Reshaping a minibinder for a HIT family protein

The target is a HIT (histidine triad) family protein from the PVC group of bacteria.

Target sequence: MTSCIFCRIISGGLGAARIGENDLALAFLDIRPVNRGHVLVVPRRHVSSFGDLGAEESVAVFQLIREVTSALKAELPGCEGITLSAADGEAAGQEVPHAHFHVIPRSSGDDFGWRRFGTPESSETLEATASLLRHSMIS

The starting design is an 82-residue minibinder: GKSRFMIAHERMLRLMNQYDEAVANGDSEERLEELKRQMRAVIAEMKRIADEFEANQGYRPPVAMMDMNTATELMEAWLNQQ

A model of the two together, with the target as the first chain:
Amino acid sequence: MTSCIFCRIISGGLGAARIGENDLALAFLDIRPVNRGHVLVVPRRHVSSFGDLGAEESVAVFQLIREVTSALKAELPGCEGITLSAADGEAAGQEVPHAHFHVIPRSSGDDFGWRRFGTPESSETLEATASLLRHSMIS
Amino acid sequence: GKSRFMIAHERMLRLMNQYDEAVANGDSEERLEELKRQMRAVIAEMKRIADEFEANQGYRPPVAMMDMNTATELMEAWLNQQ
Repeated sequence: MTSCIFCRIISGGLGAARIGENDLALAFLDIRPVNRGHVLVVPRRHVSSFGDLGAEESVAVFQLIREVTSALKAELPGCEGITLSAADGEAAGQEVPHAHFHVIPRSSGDDFGWRRFGTPESSETLEATASLLRHSMIS
Repeated sequence: GKSRFMIAHERMLRLMNQYDEAVANGDSEERLEELKRQMRAVIAEMKRIADEFEANQGYRPPVAMMDMNTATELMEAWLNQQ
């Protein structure tokens, strides 16, 4: 989508604090970060689902995520860890329909996190679920 | 079903496209300012939706809050440069 706000950043039609890029991906600081140094890594191609990234795009995006992670840990005072997060679809909370990955610097007591946690599942349920998923797995 | 935020977000994207076309076509300053007024109203609506979501946070992934805030701030920043 040509009017997509991330596409405008990618094309240079909207300024952003870019921190890195490669042939297929771009990294820039989130204008309203969870914590200082919160980075967005995006594919250059406009695609809404990260499940639709090609193999080369997937490698390029993850290579950039790794570089950003290293840079945050090396350079950002108070960075004790990283949360990598992505959502695919509205039900998961995706509100910008261009695949993007949040690389979020973390520190003890920063109050970011999940409200609800899961509980253990039985071995029977786990195997039933795994069998279903294997129908679509290539690897 | 699209969320209220996604509906407003898509309306904003359509207005942004209309603005770009109006600029390319050399449309009057009055037309451009009308489009800006409409875009400002949609941004205000997006802010209200984001504020309601934050105020009534239940079991929802934090990514929705991040996306709402980031999209709204970026669209406002873009509009302010026009």

It leans on the target with its first and third helices. From helix 1, F5, M6 and H9 meet the target's E90–P97 loop, while D20 forms a salt bridge with the target's R8. From helix 3, M66 and L74 rest against largely hydrophobic patches, and D67 and T70 supply hydrogen bonds.

Every structure and outcome here is computed rather than measured, so each verdict on binding is a prediction from a model of the interface. Each design is made from and compared with the template, meaning the best design so far. Replacements always refer to binder residues.

1. What do R40E/V63A do to the starting design? R40, in helix 2, has no lasting contact with the target, while V63, in helix 3, lies against the target's A87. Result: the pair comes out ahead in the prediction and becomes the template. E40 also stays clear of the target, and A63 now touches the target's G93. A smaller side chain may let the helix settle closer to this loop, though the charge reversal at 40 could also contribute.

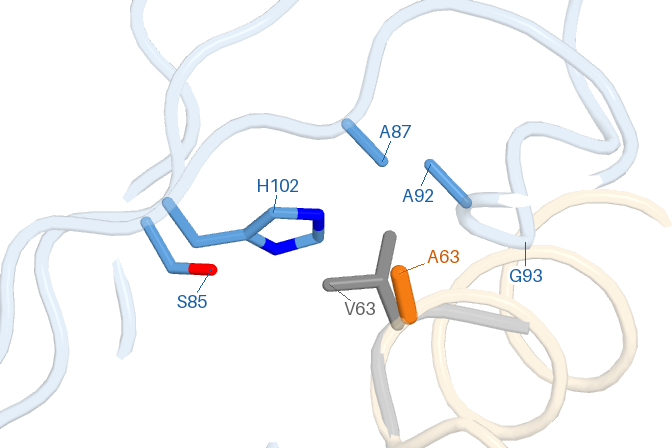
V63A near the target's A87, G93 and H102, with the old side chain in gray, the new one in orange and target residues in blue. These views use one predicted model apiece and draw its polar contacts as dashes; the description keeps to bonds found in a majority of the models.

2. How does D67V/T70S fare? D67 hydrogen-bonds to the target's H100 and the backbone of E95 and V96, and T70 hydrogen-bonds to the target's D30. Result: this design is expected to be a much weaker binder, and the template stays. The model cannot place it reliably. Serine keeps a hydroxyl, but valine's side chain cannot hydrogen-bond, making position 67 the likelier culprit.

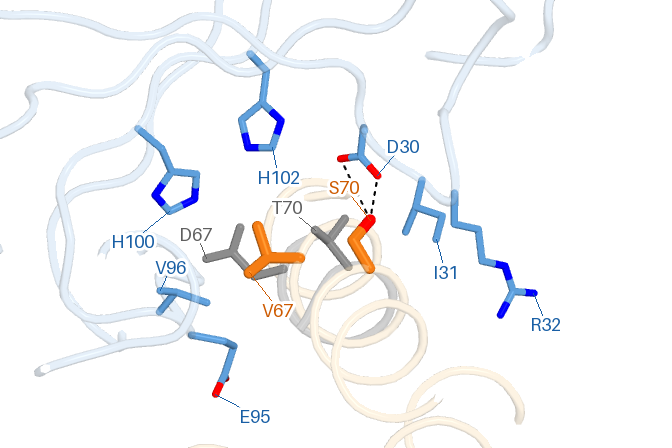
D67V/T70S with the target's D30, E95, V96, H100 and H102.

3. What about L13K/D67W? L13, in helix 1, rests on the target's C4, and D67 holds the hydrogen bonds just described. Result: the replacements are predicted to weaken binding sharply and are dropped. No trustworthy pose emerges. Tryptophan is probably too bulky for the aspartate's polar niche, although lysine also puts a charge where a nonpolar contact was.

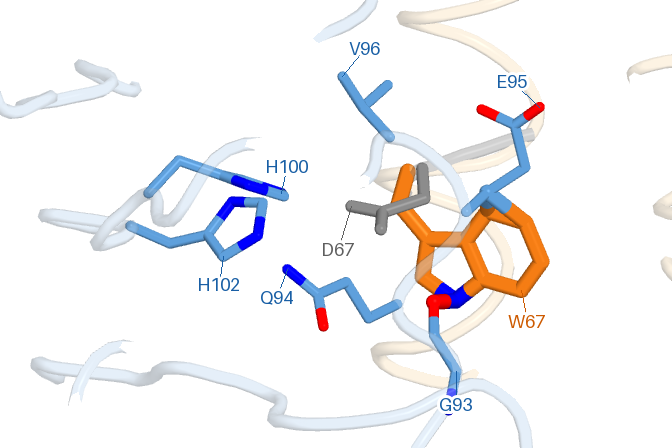
D67W among the target's Q94, E95, V96, H100 and H102.

4. Does K2R make a difference? K2, near the binder's N-terminus, only grazes the target's E90. Result: predicted binding is essentially unchanged, so K2 stays. Arginine grazes E90 too, consistent with trading one long positive side chain for another at the rim. Elsewhere, the binder's P62 loses contact with the target's W114 at no evident cost.

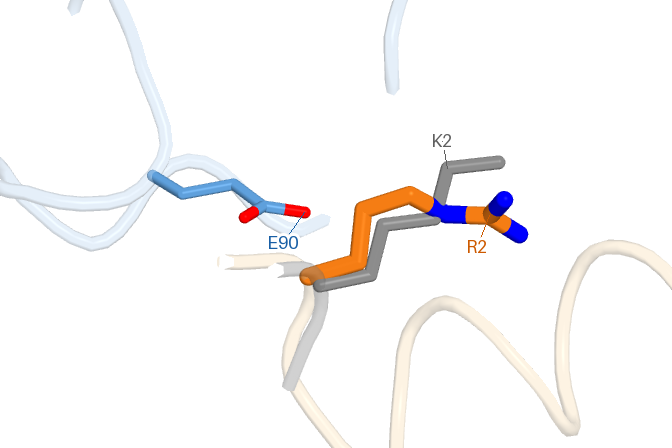
K2R beside the target's E90.

5. What happens with L13Q/M66L? L13 touches the target's C4, while M66 nestles among the target's V34, H102, I104 and F112. Result: the design comes out behind in the prediction and is set aside. Its placement is uncertain, so the new contacts are unknown. Branched leucine may fit the pocket less well than flexible methionine, or polar glutamine may be a poorer partner for C4.

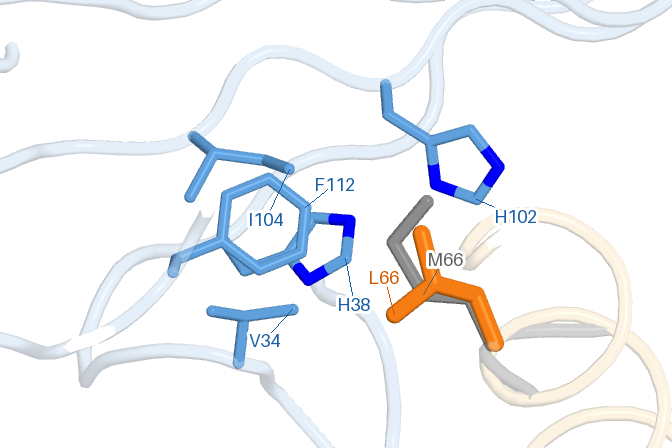
M66L with the target's V34, H102, I104 and F112.

6. Where does P62A/D67S lead? P62, at the start of helix 3, lies against the target's F112 and W114, and D67 bonds to the target's loop backbone and H100. Result: the pair is expected to hurt badly, and neither is kept. Again, the model finds no dependable arrangement. Serine is polar but probably too short to reproduce aspartate's bonds, while alanine offers the aromatic rings less surface than proline does.

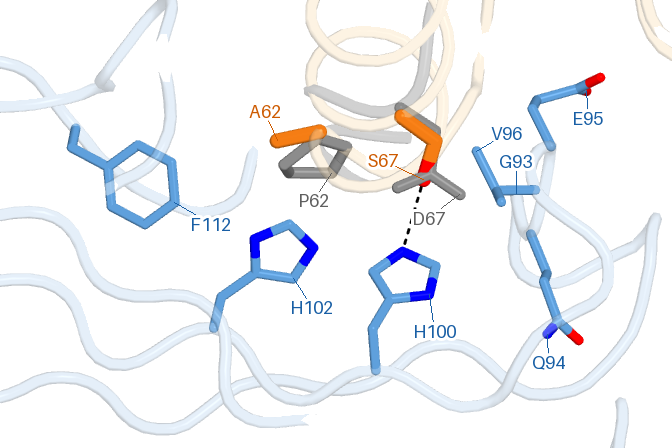
P62A/D67S near the target's E95, V96, H100 and F112.

7. What is the effect of N69G? N69, in helix 3, leans on the target's R32. Result: this single replacement is predicted to strengthen binding and joins the template. Glycine hardly reaches R32, and the binder's E73 loses its salt bridge to that arginine. However, E73 gains contact with the target's I31, and the binder's P61 with the target's G93. Glycine usually destabilizes a helix, but here removing a side chain may allow a better overall fit.

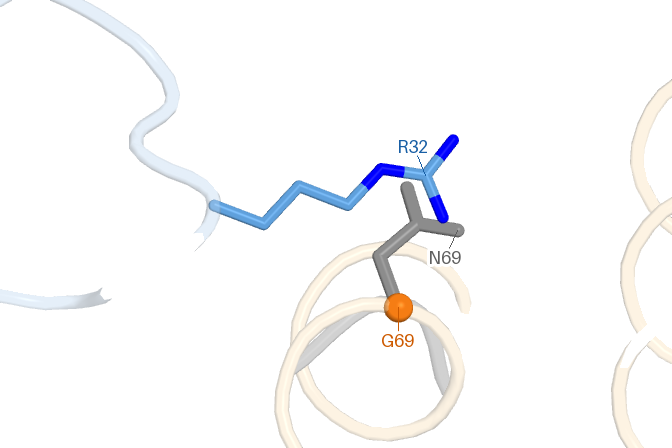
N69G next to the target's R32.

8. How does the template respond to D67E/E73K? D67 still bonds to the target's E95, V96 and H100, while E73 lies against the target's I31 and R32. Result: the design falls far behind in the prediction and is discarded. It has no reliable pose. Glutamate preserves the charge, but its extra carbon may misplace the carboxylate. Lysine at 73 could also repel R32, so the two effects cannot be separated.

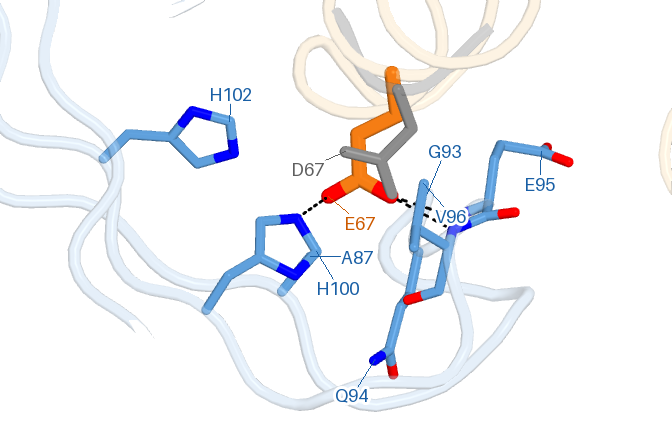
D67E with the target's E95, V96, H100 and H102.

9. What comes of N17D/P61N? N17, in helix 1, hydrogen-bonds to the target's R8, and P61, in the loop before helix 3, touches the target's G93. Result: this design is expected to be a stronger binder and becomes the template. D17 forms a salt bridge with R8 and contacts the target's T2, while N61 merely brushes the target's A91–G93. Adding a negative charge beside an arginine is a plausible explanation, though the loop replacement may share the credit.

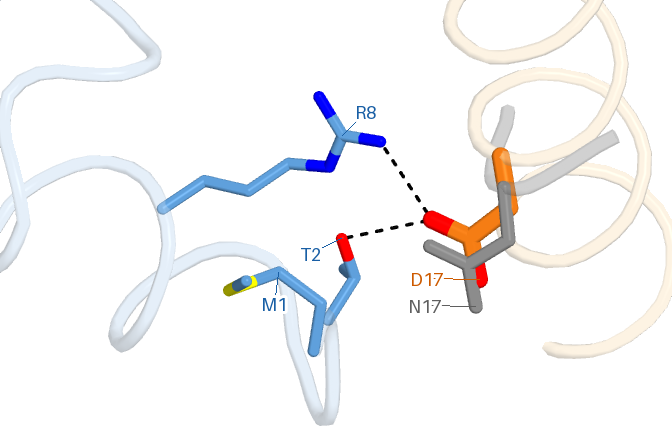
N17D with the target's M1, T2 and R8.

10. What does F5M/M6V change? In helix 1, both old residues lie against the target's E95, and M6 also reaches the target's P97. Result: binding is predicted to weaken greatly, and both replacements are dropped. M5 only skims E95 and V6 only skims the target's E90, while the binder's S3 loses its hydrogen bonds to both glutamates. Contacts appear elsewhere, including a bond from the binder's D67 to the target's H102, but they apparently cannot offset the looser start of helix 1.

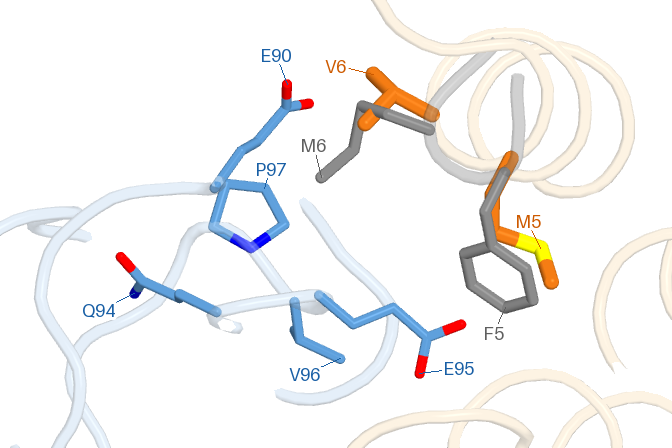
F5M/M6V near the target's E90, E95 and P97.

11. How does M68K/L74F compare? M68 touches the target's E95, and L74 sits in a hydrophobic patch formed by the target's I5, F6, I9, L14 and I31. Result: the pair comes out far behind in the prediction, leaving the template as it is. K68 gives up the E95 contact and makes a backbone hydrogen bond with the target's R32. F74 reaches the target's F28 but leaves I5, and the binder's S3 loses its hold on the target's E90 and E95. The larger ring, the new charge or both may shift the binder.

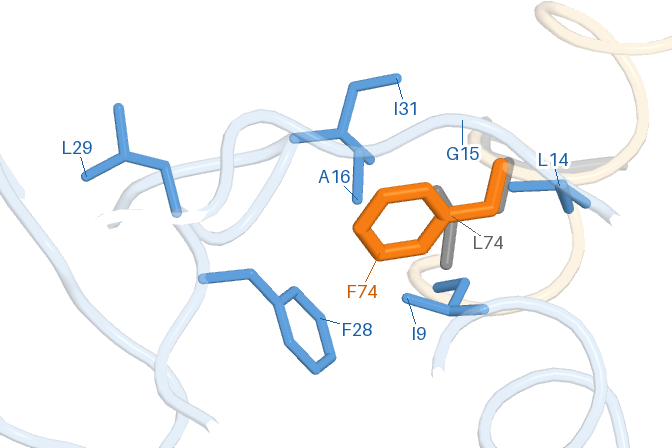
L74F among the target's I9, L14, F28 and I31.

12. Does R60K matter? R60, in the loop before helix 3, makes no persistent contact with the target. Result: the design is about level in the prediction, and R60 is retained. Lysine keeps the charge and likewise finds no steady partner, which probably explains the tie. The binder's S3 fits less closely against the target's E90 without apparent consequence.

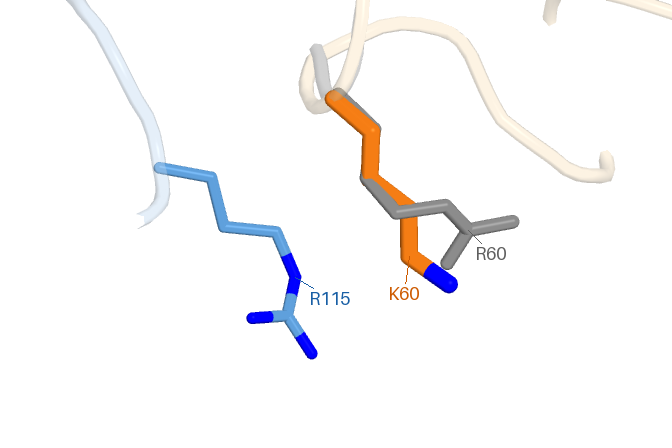
R60K and the target's R115.

13. What follows from D17Q/P62I? D17 pairs with the target's R8 and touches T2, while P62 rests on the target's F112 and W114. Result: these replacements are expected to hurt and are not kept. Neutral Q17 cannot form the salt bridge and only brushes the target's S3 and R8. I62 keeps F112 but trades W114 for the target's G113. Since design 4 loses the W114 contact without a predicted penalty, the missing salt bridge is the more tempting explanation.

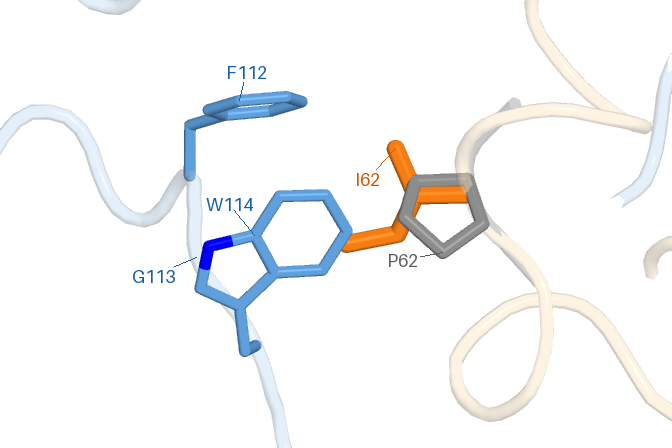
P62I beside the target's F112, G113 and W114.

14. What about H9F/A71G? H9 hydrogen-bonds to the backbone of the target's E95 and touches V96, a residue that A71 only just reaches. Result: the design is expected to be a weaker binder, so the template stands. F9 lies against the target's V96 and P97 but cannot make the hydrogen bond, and G71 remains marginal. The lost bond may be responsible, or glycine may loosen helix 3 without the compensation seen at 69.

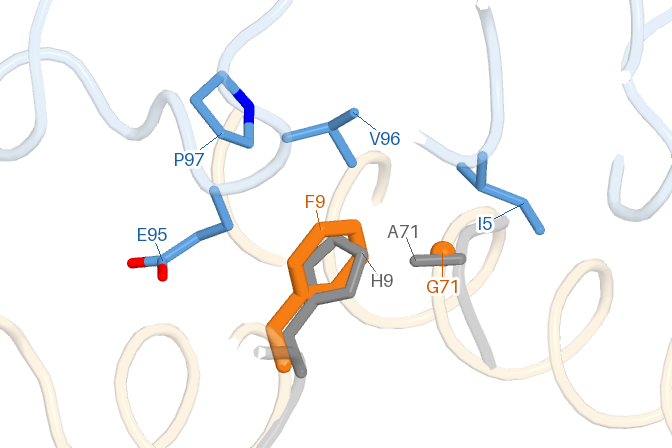
H9F/A71G near the target's E95, V96 and P97.

15. How does L13R/M65F turn out? L13 contacts the target's C4, and M65 lightly touches the target's R32. Result: the pair is predicted to weaken binding and is left out. R13 moves to the target's S3, while F65 rests on R32 and gains a backbone hydrogen bond to it. The contacts do not clearly explain the decline, though every design that makes position 13 polar falls behind.

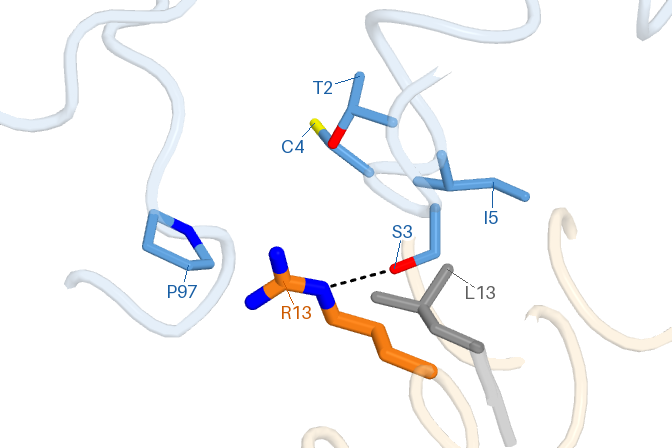
L13R with the target's S3, C4 and I5.

16. What do F5I/A63R do? F5 lies on the target's E95, and A63 sits against the target's G93. Result: the design comes out well behind in the prediction and is not adopted. I5 still touches E95, but the binder's S3 and H9 lose their hydrogen bonds to it. R63 reaches the target's W114, which the binder's P62 no longer contacts. A long side chain at 63 may push the binder off the loop, although losing the ring at 5 could also matter.

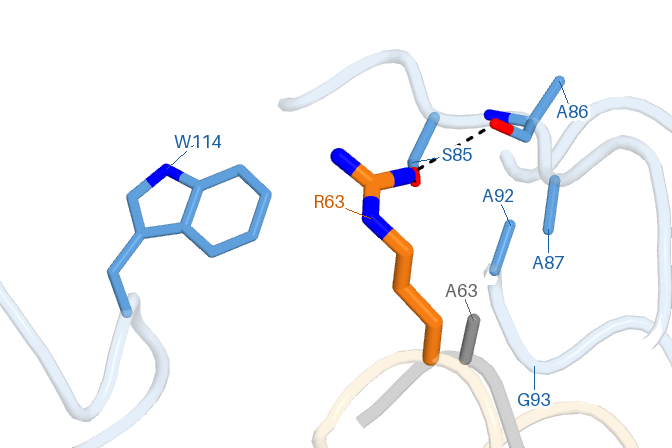
A63R near the target's A87, G93 and W114.

17. What is the effect of F5Y/L74G? F5 contacts the target's E95, and L74 fills the patch around the target's F6, L14 and I31. Result: both together are expected to hurt, and the template is unchanged. Y5 stays on E95, but the binder's S3 loses its bond to that residue. G74 scarcely reaches L14 and I31. The binder's T70 picks up contact with the target's F6, probably too little to replace the leucine.

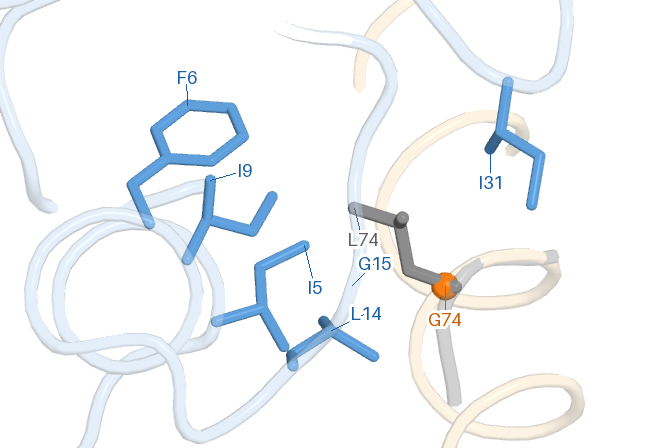
L74G with the target's I5, F6, I9, L14 and I31.

18. How does F5K/A63K fare? F5 and A63 touch the target's loop at E95 and G93, respectively. Result: this design is expected to be a far weaker binder and is discarded. The model cannot settle on a pose. Lysine might seem a natural partner for E95, but it removes a broad ring at 5 and probably crowds the space at 63.

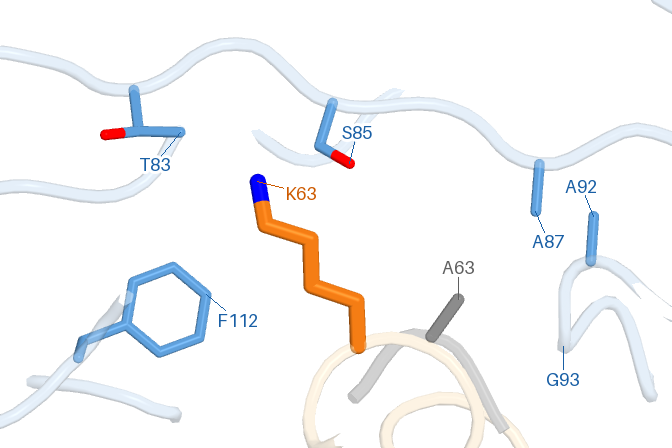
A63K near the target's A87, A92 and G93.

The best design overall is design 9, carrying N17D/R40E/P61N/V63A/N69G. It comes out far ahead of the starting design in the prediction, with a confidently modelled interface.

Final sequence: GKSRFMIAHERMLRLMDQYDEAVANGDSEERLEELKRQMEAVIAEMKRIADEFEANQGYRNPAAMMDMGTATELMEAWLNQQ

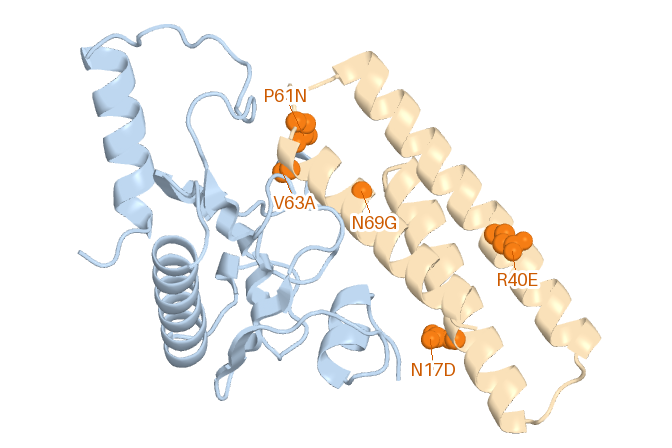
The final complex, with the target in pale blue, the binder in pale orange and side chains that differ from the start as orange spheres.

So what does this target want? Most replacements come in pairs, so preferences at individual positions are largely inferences. The predictions favor a binder that grips the target's E90–P97 loop from both helices. Aspartate at 67 looks central, bonding to the loop backbone and the target's H100, and every design that replaces it falls far behind. The binder's S3 and H9 add hydrogen bonds to that loop, with F5 and M6 providing bulky nonpolar cover. Nearby, the binder's T70 bonds to the target's D30.

The predictions also favor keeping methionine at 66 and leucine at 74 in their hydrophobic patches, leucine at 13 against the target's C4, and proline at 62 by the target's F112. Aspartates at 17 and 20 suit the target's R8. Small residues are favored at 63 and 69, with glycine at 69 the only predicted gain traced to a single replacement. Lysine and arginine appear interchangeable at 2 and 60. What the predictions discourage is changing the length or chemistry at 67, putting long positive side chains at 63, emptying or enlarging position 74, and disturbing the start of helix 1.